# Fitting a minibinder to a plant pentapeptide repeat protein

A tyrosine on a helix stands out in a site made mostly of loops, offering a ring to lean on and a hydroxyl for hydrogen bonding. It belongs to our target, a pentapeptide repeat-containing protein from vascular plants (Tracheophyta).

Target sequence: MRGADLSGQDLRGAVFAACDCRKINLRGSNLDSSTDTFAGFEGGDLQDTSWVQALADRVVFRMTNLQNAIFTNAILTGSQFDGADITGADFTEAILDNYQRLKLCKRATGTNSITGVETRESLACS

Starting minibinder, 84 residues: DNIDFDVDDLESIKELLKEYGDDEEFLRLFMKEFVRNRRKYRHDKKKAKKLAEILDLFVEVVGPDKYDKVDREYEESEDDDDDN

In silico complex, binder last:
Amino acid sequence: MRGADLSGQDLRGAVFAACDCRKINLRGSNLDSSTDTFAGFEGGDLQDTSWVQALADRVVFRMTNLQNAIFTNAILTGSQFDGADITGADFTEAILDNYQRLKLCKRATGTNSITGVETRESLACS
Amino acid sequence: DNIDFDVDDLESIKELLKEYGDDEEFLRLFMKEFVRNRRKYRHDKKKAKKLAEILDLFVEVVGPDKYDKVDREYEESEDDDDDN
């Protein structure tokens, strides 16, 4: 799935488990309730995506554009966000280990354009 | 040498990590068991929270650098398994 253009799609409940999805374009897509365990999105464009209640544990989000992404109630345990742009992302009630959460807090900024929640507040940074 | 841990028993998991945390083969097997439990309980939010606590415990006991190394090595082994 490298470099595929799946922008603006209704992908609710889709299965991307173990997908080699590097540099995928998912901009504006709805991945609510998706199963993404072990997927690799490195370098992908995930701006304005929704992952509400997604199973996104051990996902590689390295170097992704996650601006304004919504992760409300998503399971994100062990997922990697190094180099990702999380400006305006909303992690409200996401299940995330403190190790990754504190790393994200070092660069959390912005407010989600849909939910109105500040990224910093959604991660309970300070 | 087999690692089966009870995700609800953080104390016993901590003791295993303290006793065997210097053994690279143990840590490799521990990560495999951890991942197996995440797959098993992927739809169980209570167990997902406990597994997040176990990950934090792993980092606390062996340190972030060693955790990252084991984590990266596991990730790379999964990629190799998919190259068929």

All structures and shifts in binding here are computed predictions, not measurements. Each step alters the parent sequence, meaning the best design so far.

## 1. K45R

Binder K45, on helix 3, rests against target I95. Swapping it for arginine is predicted to be strongly beneficial, and the change is kept. R45 still meets I95 and adds hydrogen bonds to the target backbone at N73 and E93, probably because its broad guanidinium group can bridge carbonyls that lysine cannot.

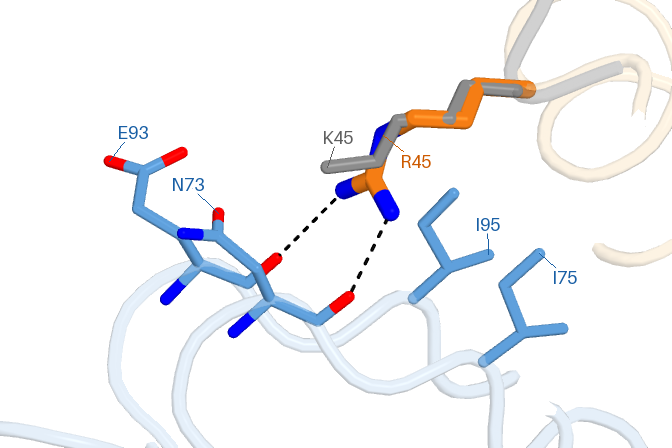
K45R near target N73, E93 and I95, with the old side chain gray, the new one orange and target residues blue. These views use one predicted model apiece and draw its polar contacts as dashes; the text follows the consensus of the predictions, so the two can differ.

## 2. D71E+E75F

On binder helix 4, D71 forms a salt bridge with target R58 and a hydrogen bond with target Q80, while E75 pairs with target R62. The variant scores far below the parent sequence and cannot be reliably placed. Removing the arginines' acidic partners is a plausible cause, though neither change is isolated.

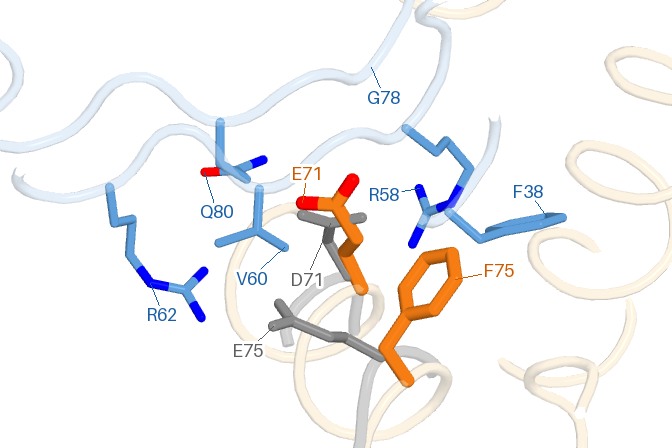
D71E+E75F laid onto the parent sequence's pose, near target R58, R62 and Q80.

## 3. V35T

Binder V35, on helix 2, sits against target F38 and R58. Threonine is predicted to be deleterious. It keeps F38 but loses R58, while binder L55 picks up target T77. The lost packing may be the cost in this background.

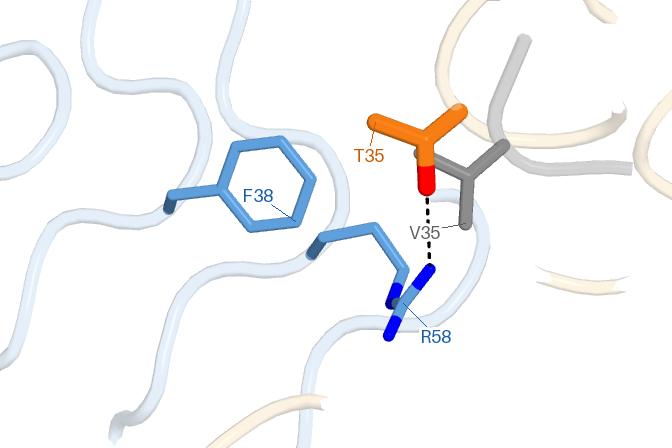
V35T beside target F38 and R58.

## 4. R45K+P64E

Binder R45 bonds to the target backbone at N73 and E93 and touches I95; binder P64, on helix 4, lies against target Y99. This pair is predicted to be strongly deleterious, leaving no dependable binding arrangement. Undoing step 1 likely contributes, and losing the proline may too.

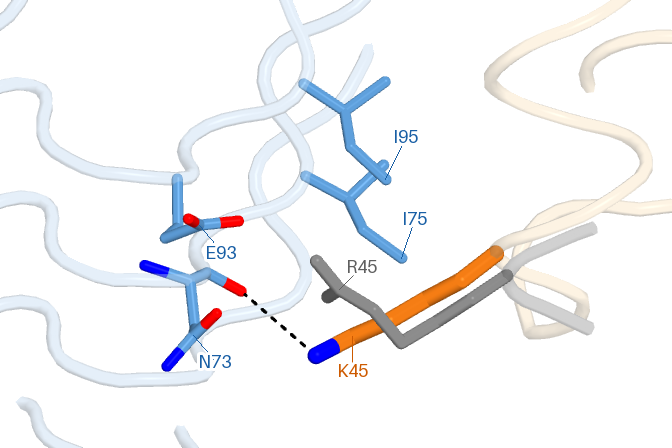
R45K near target N73, E93 and I95.

## 5. Y74D

Binder Y74, on helix 4, only grazes target R58. Aspartate scores far below the parent sequence, and the binder's placement becomes uncertain. Such a light contact does not explain so large a drop.

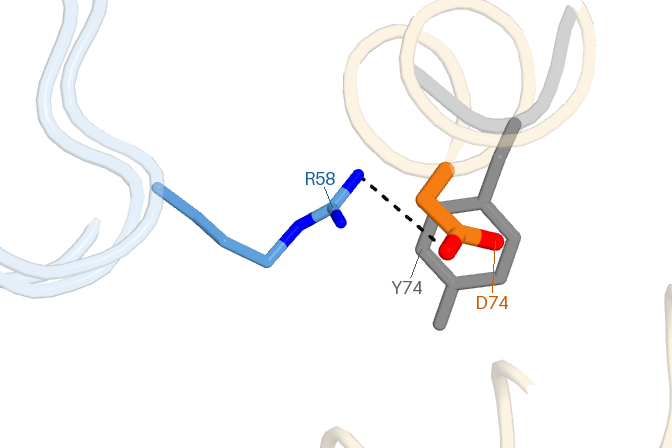
Y74D beside target R58.

## 6. D68E

On helix 4, binder D68 touches target Y99 and hydrogen-bonds to it. The longer acid is predicted to be deleterious, even though it preserves those contacts and adds a salt bridge to target K103. Perhaps ordering a more flexible side chain costs more than the bridge returns.

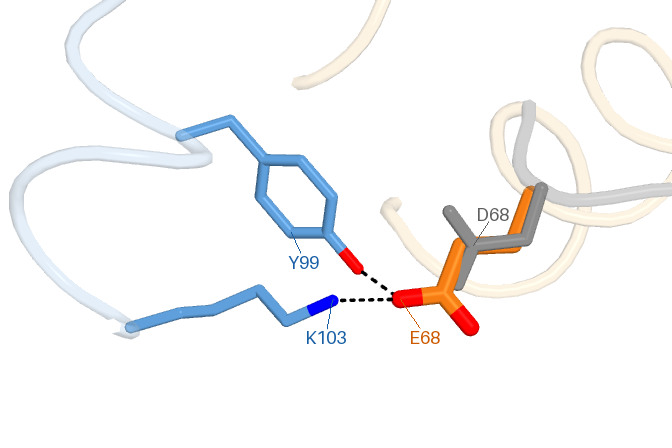
D68E with target Y99 and K103.

## 7. A52W+Y74Q

Binder A52, on helix 3, tucks against target D97, and binder Y74 brushes target R58. The result scores far below the parent sequence, with no trustworthy docked structure. Tryptophan may be too bulky here, but step 5 suggests that losing Y74 could also be responsible.

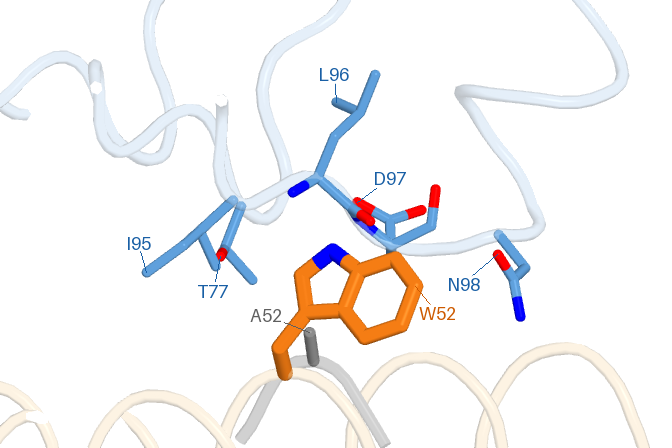
A52W laid onto the parent sequence's pose, near target T77, I95 and D97.

## 8. R38Y+E75D

In the parent sequence, binder R38 on helix 2 forms a salt bridge with target D57, as binder E75 does with target R62. Together the changes are predicted to be deleterious. Y38 lies against target D57, R58 and T77, and D75 switches to target R58. These contacts may not make up for the original charge pairs.

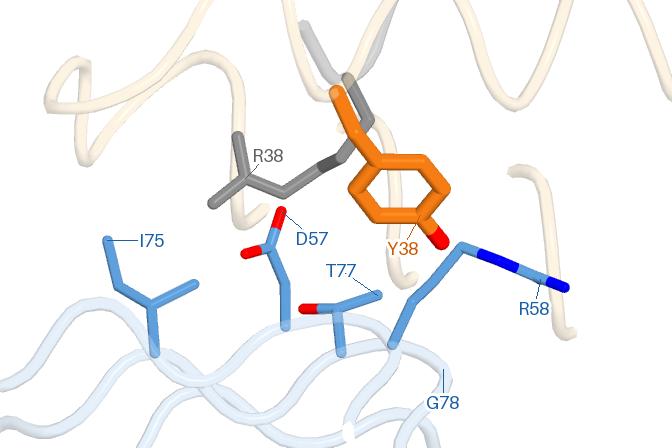
R38Y among target D57, R58 and T77.

## 9. F34N+R38T

On helix 2, binder F34 skims target T77, and binder R38 pairs with target D57. This variant scores above the parent sequence and replaces it.

N34 stays marginal, and T38 touches D57 without a salt bridge. Binder R42 gains hydrogen bonds to target T35 and the backbone of target S34, while binder R39 moves from target F38 to target L55. Binder H43 and A48 release target L55 and I75, respectively. The smaller side chains may let this region settle differently, though neither can take the credit alone.

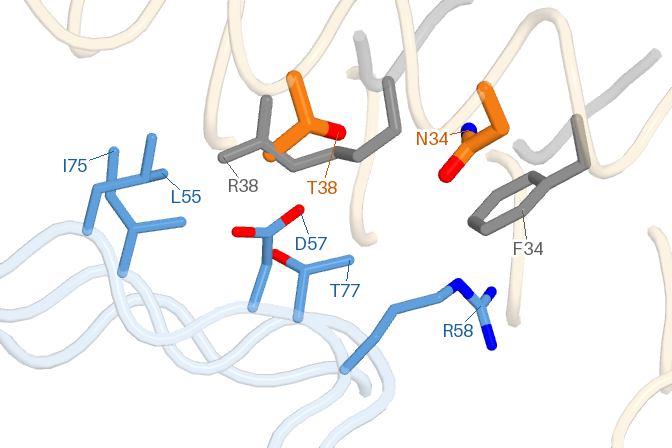
F34N+R38T near target L55, D57 and T77.

## 10. M31H+P64E

Binder M31, on helix 2, leans on target R58, and binder P64 on target Y99. The combination is predicted to be deleterious. E64 still meets Y99, but H31 hardly reaches R58, and binder R39 and R42 lose the contacts they just gained. Those indirect losses may explain the decline.

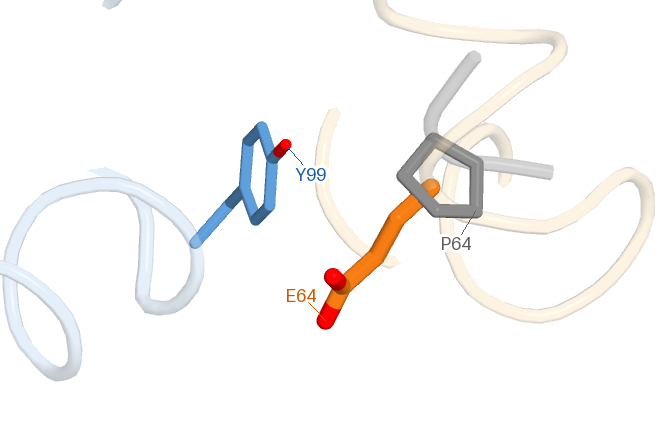
P64E beside target Y99.

## 11. M31L

Binder M31, against target R58, now becomes leucine. The change is predicted to be beneficial and is carried forward. L31 makes only glancing contact with R58, so the interface offers no clear explanation; leucine may instead steady helix 2.

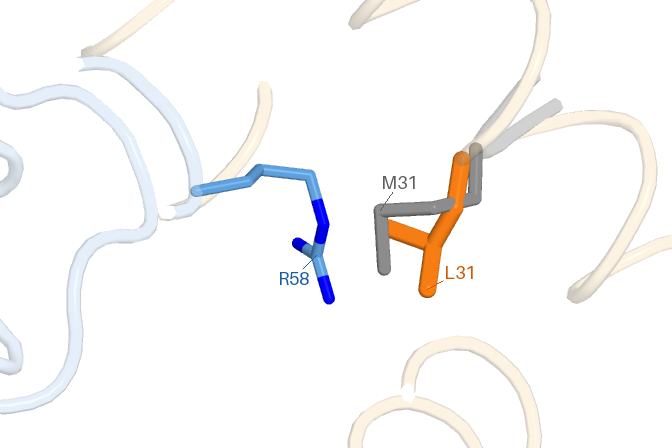
M31L beside target R58.

## 12. T38S

Binder T38 rests on target D57. Serine scores below the parent sequence, despite hydrogen-bonding to D57 while binder R42 gains a bond to the backbone of target S33. The packing supplied by threonine's methyl group may be worth more than these polar contacts.

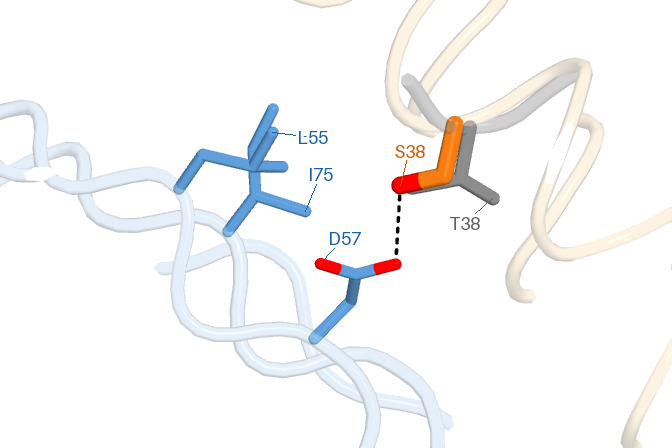
T38S near target L55, D57 and I75.

## 13. D4T+V35T

Binder D4 lies in a loop with no lasting target contact, and binder V35 meets target F38 and R58. The pair is predicted to be beneficial, and both changes join the parent sequence. Unlike in step 3, binder T35 holds on to R58 as well as F38. Its altered neighbors on helix 2 may now suit threonine, or D4T may supply the gain indirectly.

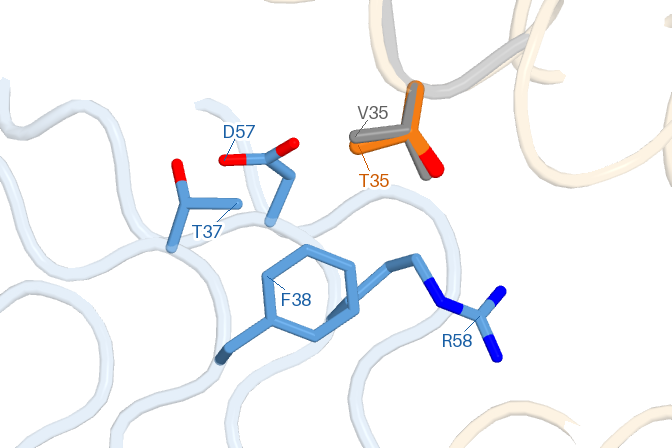
V35T near target F38, D57 and R58.

## 14. E75R

Binder E75 touches target V60 and pairs with target R62. Reversing its charge is predicted to be neutral, so glutamate stays. R75 hydrogen-bonds to the target backbone at R58 and G78 and lies along R58 and Q80, while binder R72 is no longer near the like charge of target R62. These gains may offset the lost bridge and the new repulsion from R58.

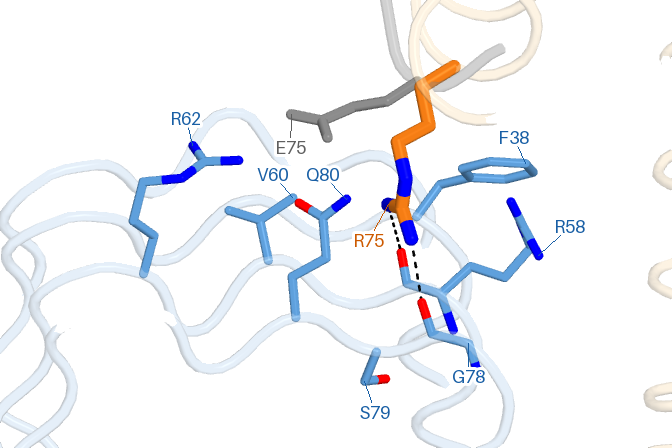
E75R among target R58, R62, G78 and Q80.

## 15. D56S+Y67K

Binder D56, on helix 3, contacts target D97 and N98 and hydrogen-bonds to the backbone of N98 and Y99. Binder Y67, on helix 4, presses against that same tyrosine. The variant scores below the parent sequence.

S56 retains only N98, and K67 leaves Y99 to graze target G78. Binder A52, D68 and D71 lose contacts with target D97, Y99 and Q80, respectively. A looser fit around Y99 likely outweighs new hydrogen bonds from binder T35 to target R58 and binder E75 to target Q80.

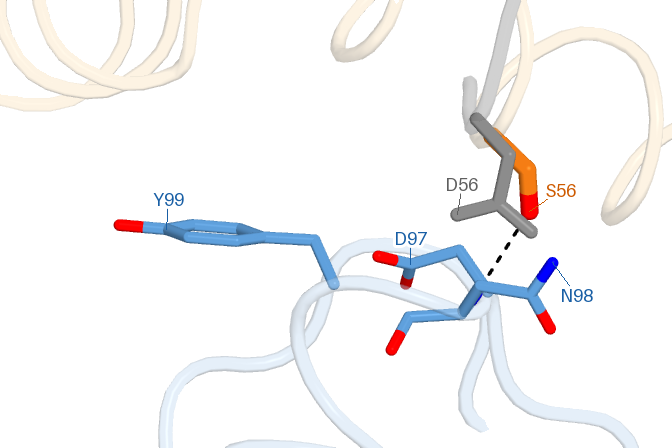
D56S with target D97, N98 and Y99.

## 16. I3V

Binder I3, in the N-terminal loop, has no regular partner on the target. Valine is predicted to be neutral and is not adopted. It finds no partner either, which probably explains the result.

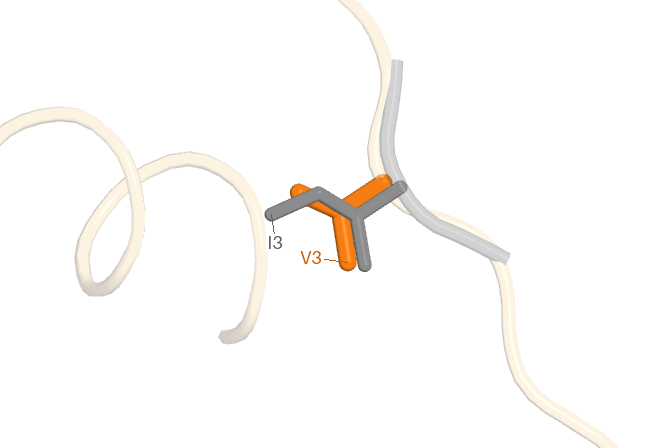
I3V, with no target residue close enough to draw.

## 17. E75R+D83N

Binder E75 meets target V60 and R62, while binder D83, late in helix 4, makes no persistent contact. The pair is predicted to be neutral, and the parent sequence stands. R75 repeats the trade seen in step 14, and N83 remains unengaged, so it seems to add little.

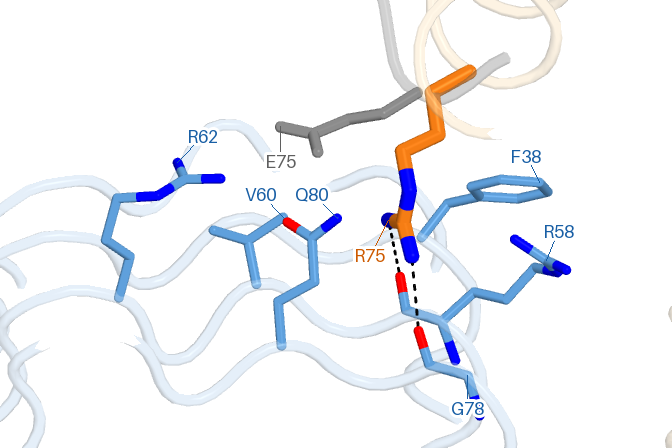
E75R near target R58, V60, R62 and Q80.

## What this target wants from a binder

The best design comes from step 13 and carries D4T+M31L+F34N+V35T+R38T+K45R. It scores far above the start, with a confidently predicted interface.

Final sequence: DNITFDVDDLESIKELLKEYGDDEEFLRLFLKENTRNTRKYRHDRKKAKKLAEILDLFVEVVGPDKYDKVDREYEESEDDDDDN

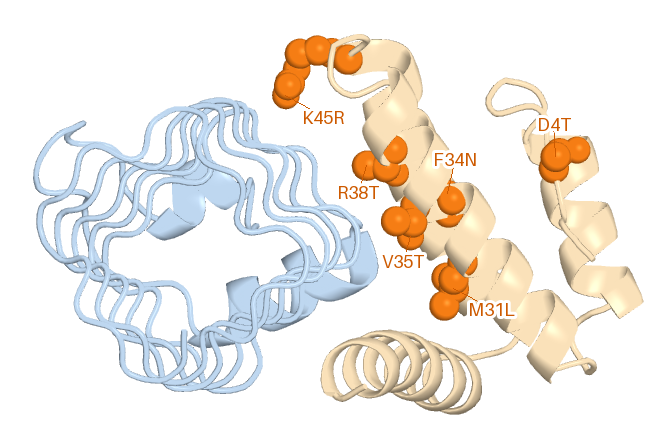
The final complex, with the target pale blue, the binder pale orange and side chains that differ from the start as orange spheres.

The predictions most clearly favor arginine at binder position 45, reaching the target backbone at N73 and E93. Around target Y99, they favor keeping binder V59, P64 and Y67 for packing, with short acids at 56 and 68 for hydrogen bonds, though only D68 is tested alone.

Near target R58 and R62, the favored binder keeps the acid D71 and the aromatic Y74, which rests on target F38 and R58 in the final model. Position 75 accepts either glutamate or arginine. On helix 2, the predictions prefer leucine at 31 and threonine at 38 alongside N34, with the following loop's R42 bonding to target S34 and T35. Threonine at binder position 35 is favored only in the company of other changes.

The models argue against lysine at 45, serine at 38, glutamate at 68 and aspartate at 74. Paired changes also cast doubt on bulk at 52, glutamate at 64 and altering 71 and 75 together. On this surface, an extra hydrogen bond or salt bridge does not by itself ensure better predicted binding.